Editing a nanobody against a Dabb family protein

An arginine on a strand of the target, a Dabb family protein from Actinomycetaceae, stood out at this site because the starting nanobody met it backbone to backbone. The site also took in a helical surface, where more arginines lay among nonpolar residues. Every structure and every effect on binding described here was computed, and none was measured.

Target sequence: MLRHVVMWKISADKLGSNAVREDVAERLSAELRALVGVVPGIIDLQAGPNCMNDEENWDFGLVVDFEDEEALRNYAVHPAHLEVVKQIRAVVSARVAVDFKF

Starting nanobody: QVQLQESGGGLVQAGGSLRLSCKASGITLSKLDTTWYRQAPGKERELVALISSHGGTYTVDSVKGRFTISRDNVQNTVYLEMNNLKPEDTAVYYCNAFDNNTMDDYWGQGTQVTVSS

Numbering runs sequentially along each chain, without an antibody scheme. In the binder's CDR2, His54 lay against target Leu72 and Arg73, Leu50 against Val77, and Tyr58 across Val77, Pro79 and Leu82. In CDR3, Asn101 made the backbone hydrogen bond to target Arg95, and Asp105 formed a salt bridge with target Arg89. This design began as the current lead.

With serine in place of Gly56, leucine in place of Asn96 and threonine in place of Asn101, the complex was predicted to be far less stable. Asn101 had hydrogen-bonded to target Arg95, Gly56 had grazed Arg73 and Val77, and Asn96 had made no steady contact. No reliable pose emerged, so the cause remained open.

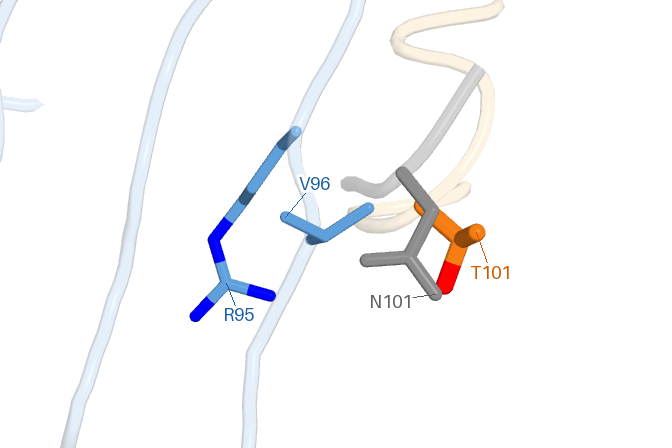
Threonine in place of Asn101, with the old side chain gray, the new one orange, and target Arg95 and Val96 blue. The close-ups each come from a single predicted structure, whose polar contacts are dashed; the discussion ignores those that don't recur across predictions.

A candidate with tryptophan in place of both His54 and Phe98 was modelled as a much weaker binder than the current lead. Trp54 kept target Leu72 and Arg73 and added Ala76, Trp98 stayed against Arg89, and binder Met103 reached Arg95. These contacts did not explain the loss.

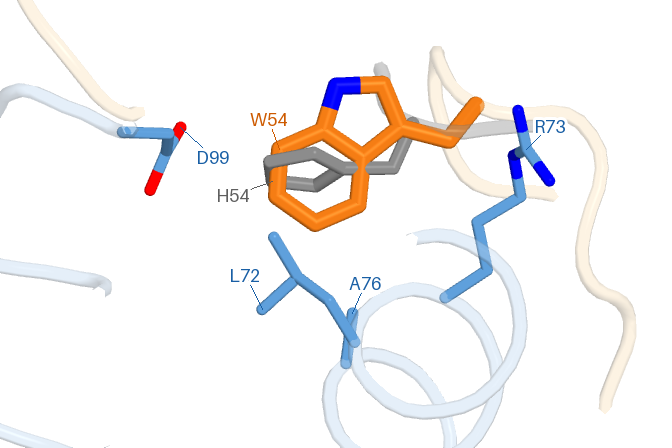
Tryptophan in place of His54, with target Leu72, Arg73, Ala76 and Asp99.

Valine in place of Leu50 and isoleucine in place of Tyr58 were expected to make the binder far less potent. Val50 lost target Val77 and only brushed Leu82, while Ile58 held Val77 and Pro79 but lost Leu82. The smaller side chains probably covered this nonpolar patch less well.

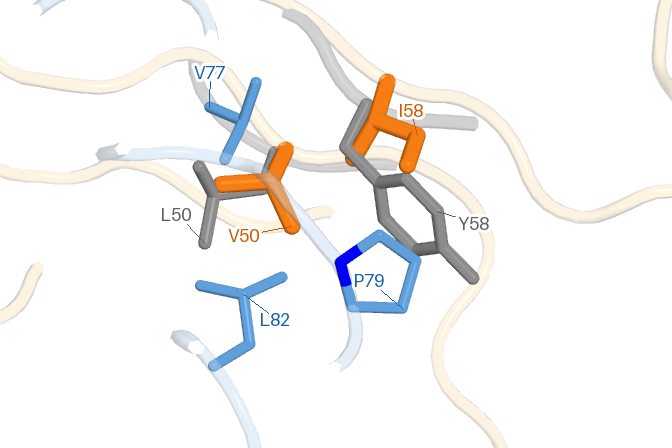
Isoleucine in place of Tyr58 and valine in place of Leu50, with target Val77, Pro79 and Leu82.

The candidate with arginine in place of Gly56, tyrosine in place of Phe98 and alanine in place of Thr102 was predicted to bind far less tightly. Phe98 had rested on target Arg89, and the other two had only skimmed the surface. An arginine near target Arg73 might have been repelled, but there was no trustworthy pose to check.

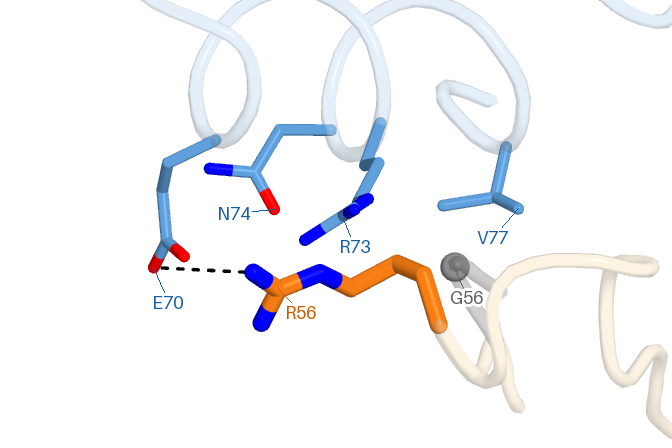
Arginine in place of Gly56, with target Glu70, Arg73, Asn74 and Val77.

With isoleucine in place of His54 and tyrosine in place of Gly55, the computed interaction was greatly weakened. Tyr55 took over target Leu72 and Arg73 and added Ala76, leaving Ile54 hardly in contact. Binder Leu50 lost Val77, while Asn100 lost its packing and Asn101 a hydrogen bond at Arg95, suggesting that the whole binder had shifted.

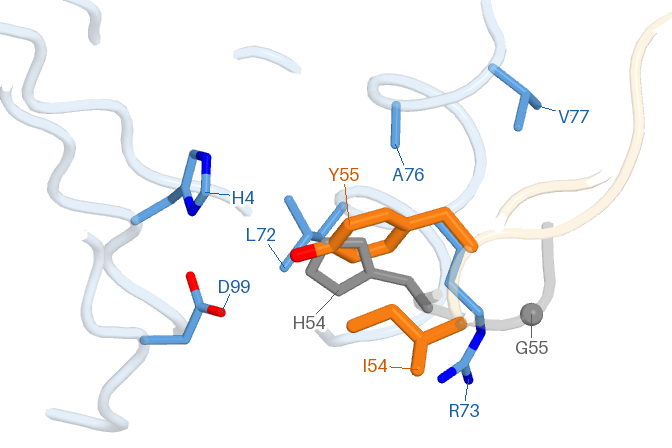
Tyrosine in place of Gly55 and isoleucine in place of His54, with target Leu72, Arg73 and Ala76.

Given arginine in place of Ser52 and phenylalanine in place of Tyr58, the interaction lost much of its predicted strength. Ser52 had lightly touched target Ala76 and Val77, beside the patch under Tyr58. Added bulk or the missing hydroxyl could have mattered, but the binder could not be placed with confidence.

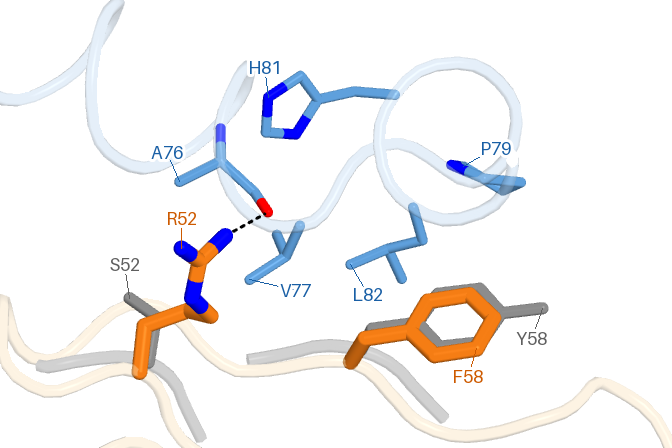
Phenylalanine in place of Tyr58 and arginine in place of Ser52, with target Ala76, Val77, Pro79 and Leu82.

Once the binder acquired isoleucine in place of Asn100 and glycine in place of Asn101, the modelled complex was far less stable. Both asparagines had engaged target Arg95. No dependable pose remained, perhaps because the loop had lost polar side chains suited to arginine.

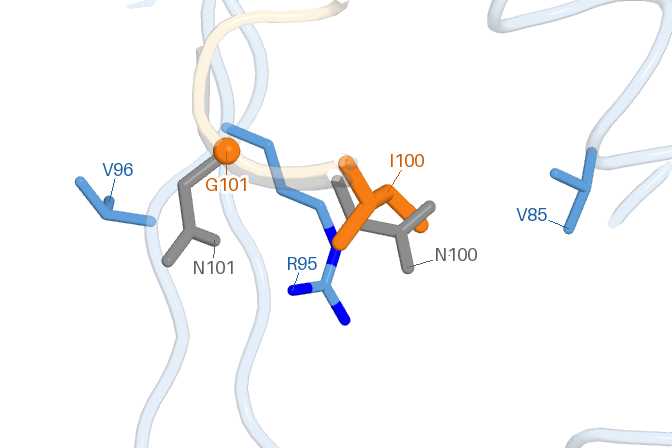
Glycine in place of Asn101 and isoleucine in place of Asn100, with target Val85, Arg95 and Val96.

Built with valine in place of Thr57 and asparagine in place of Thr102, the next candidate was the weaker binder by prediction. Before and after, these positions merely grazed target Val77 and Ser93, respectively, so the contacts offered no explanation.

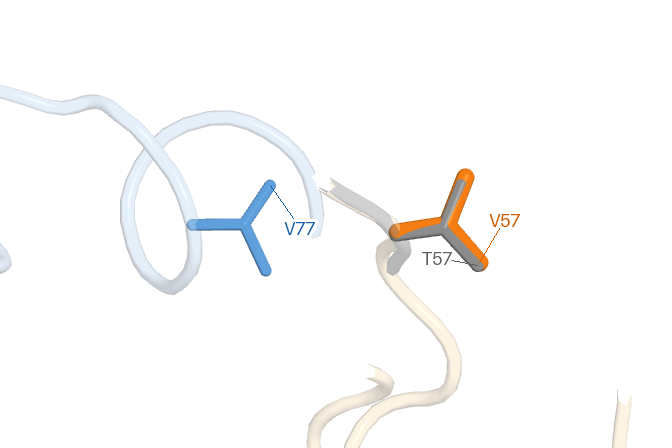
Valine in place of Thr57, with target Val77.

Methionine in place of Leu50, arginine in place of Gly55 and asparagine in place of Tyr58 sharply lowered the expected potency. Met50 added target Leu82 to Val77, and Arg55 only brushed Arg73, as glycine had. Asn58 kept Val77 but lost Pro79 and Leu82, so methionine's longer reach may not have compensated for the missing ring.

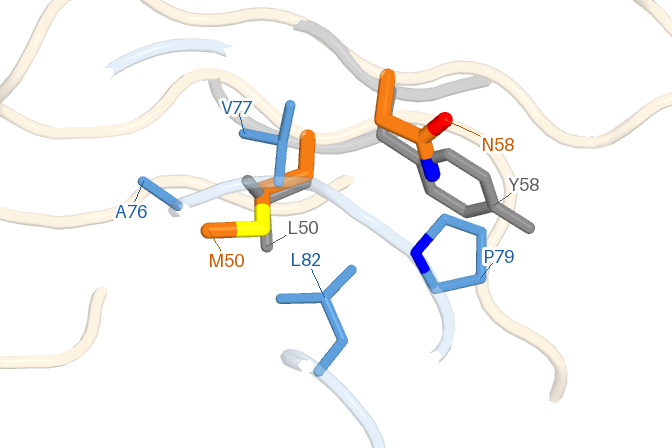
Asparagine in place of Tyr58 and methionine in place of Leu50, with target Val77, Pro79 and Leu82.

A candidate carrying aspartate in place of His54 and tryptophan in place of Tyr58 was computed to bind much less tightly. Both of the CDR2 rings that lay on the helical surface had changed at once, and the uncertain pose could not separate their effects.

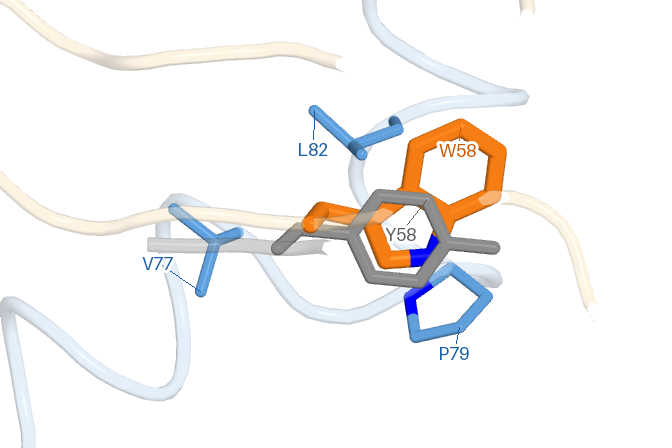
Tryptophan in place of Tyr58, with target Val77, Pro79 and Leu82.

With phenylalanine in place of Thr57 and tyrosine in place of Asn100, the predicted interaction was severely weakened. Tyr100 kept target Arg95 and gained Val85, while Phe57 still only skimmed Val77. Binder Leu50 and Tyr58 both lost their hold on Val77, which plausibly outweighed the gain.

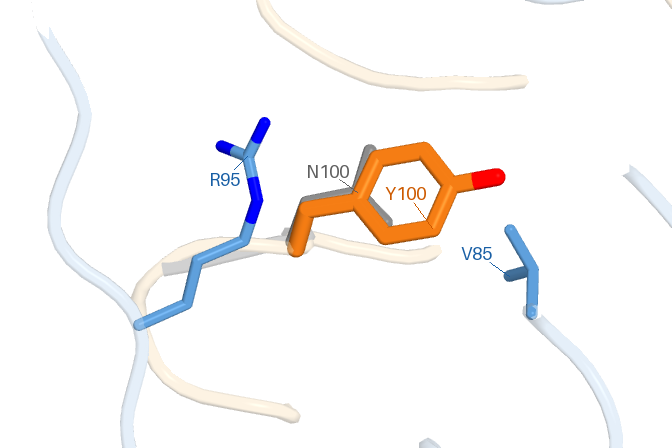
Tyrosine in place of Asn100, with target Val85 and Arg95.

Glutamate in place of Gly55 and leucine in place of Asp105 cost the interaction much of its modelled strength. Glu55 stayed at the fringe of target Arg73 without pairing with it. Leu105 made no steady contact, and losing the salt bridge to target Arg89 with nothing to replace it probably hurt.

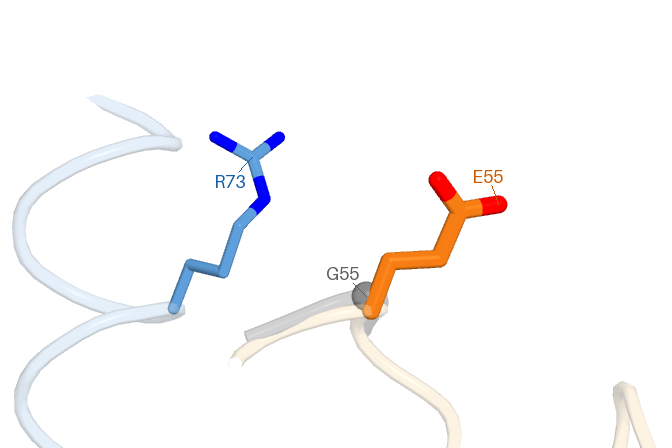
Glutamate in place of Gly55, with target Arg73.

With asparagine in place of binder Asp99 and glutamine in place of Met103, the complex was predicted to be more stable. Position 99 had no steady contact either way. Gln103 kept target Val92 and Ser93 but gave up Arg89 and Ala94, so the contacts did not account for the gain. Both edits were carried into the current lead.

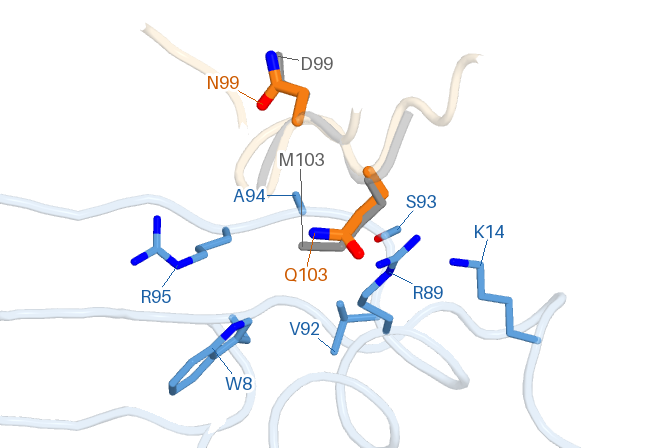
Glutamine in place of Met103 and asparagine in place of binder Asp99, with target Arg89, Val92, Ser93 and Ala94.

Built from that lead, a candidate with leucine in place of Gly56 and glycine in place of Asp105 was modelled as much the weaker binder. It had no convincing pose. Leucine may have crowded target Arg73 and Val77, and glycine could not supply the charge that had paired with Arg89.

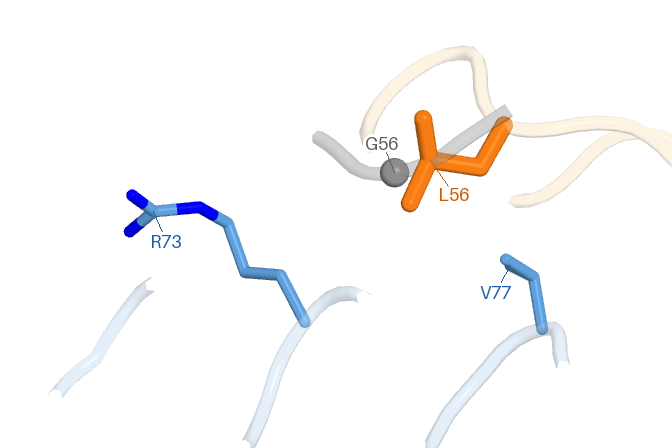
Leucine in place of Gly56, with target Arg73 and Val77.

Arginine in place of Lys31, phenylalanine in place of Leu32 and tyrosine in place of His54 were expected to make the binder more potent. Neither CDR1 position touched the target steadily, before or after. Tyr54 kept target Leu72 and Arg73, reached Ala76 and Asp99, and gained a backbone hydrogen bond with Arg73 and a hydrogen bond to Asp99. A ring tipped with a hydroxyl seemed well suited to this mixed surface, although that edit was never tried alone. All three entered the current lead.

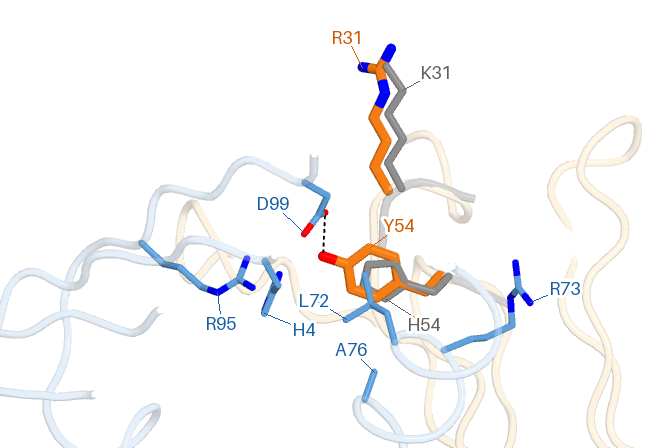
Tyrosine in place of His54 and arginine in place of Lys31, with target Leu72, Arg73, Ala76 and Asp99.

With tyrosine in place of Phe32 and aspartate in place of Ser53, the interaction gained predicted strength over the current lead. Neither position made steady contact, so the effect was probably indirect. Target Arg89 exchanged its salt bridge with binder Asp105 for one with Asp33 and gained a hydrogen bond with Asn100, while Tyr54 lost target Ala76. Both edits were kept.

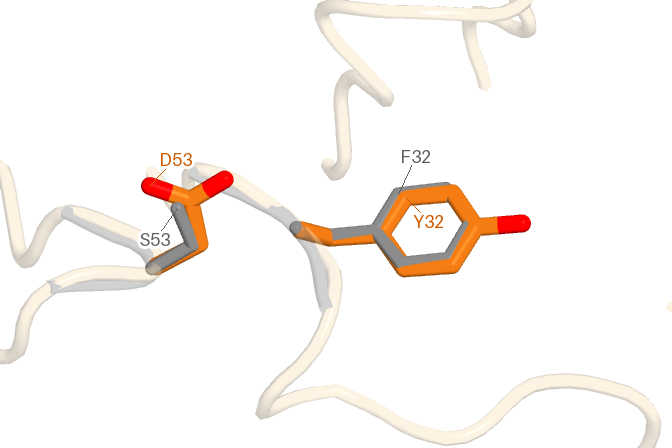
Tyrosine in place of Phe32 and aspartate in place of Ser53, with no target residue near enough to draw.

That candidate was the best overall, with a confidently modelled interface and far better predicted binding than the start. It carried Arg31, Tyr32, Asp53, Tyr54, Asn99 and Gln103.

Final nanobody: QVQLQESGGGLVQAGGSLRLSCKASGITLSRYDTTWYRQAPGKERELVALISDYGGTYTVDSVKGRFTISRDNVQNTVYLEMNNLKPEDTAVYYCNAFNNNTQDDYWGQGTQVTVSS

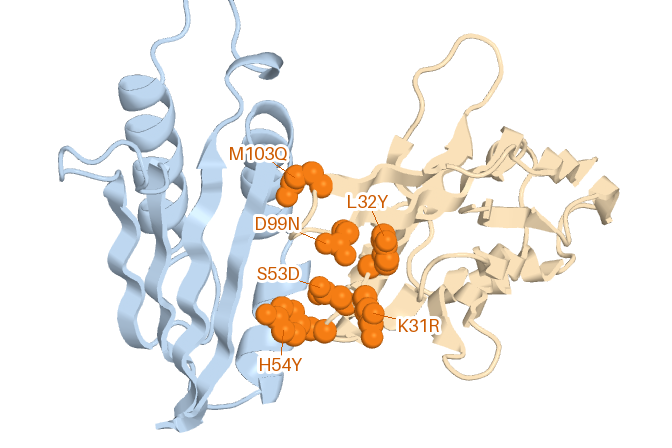
The final complex, with the target pale blue, the binder pale orange and side chains that differ from the start as orange spheres.

For this target, the predictions favored tyrosine at binder position 54, packed against target Leu72 and Arg73 and hydrogen-bonded to Asp99, and another at 58 covering Val77, Pro79 and Leu82. They favored asparagines at 100 and 101 against target Arg95, with Gln103 along Val92 and Ser93. Target Arg89 was best served by the ring of Phe98 and an acidic partner, first Asp105 and later Asp33. Because edits always came in groups, the cautions are tentative: the predictions went against replacing binder Tyr58 or those two asparagines, adding side chains at Gly55 or Gly56, and leaving target Arg89 without a salt bridge.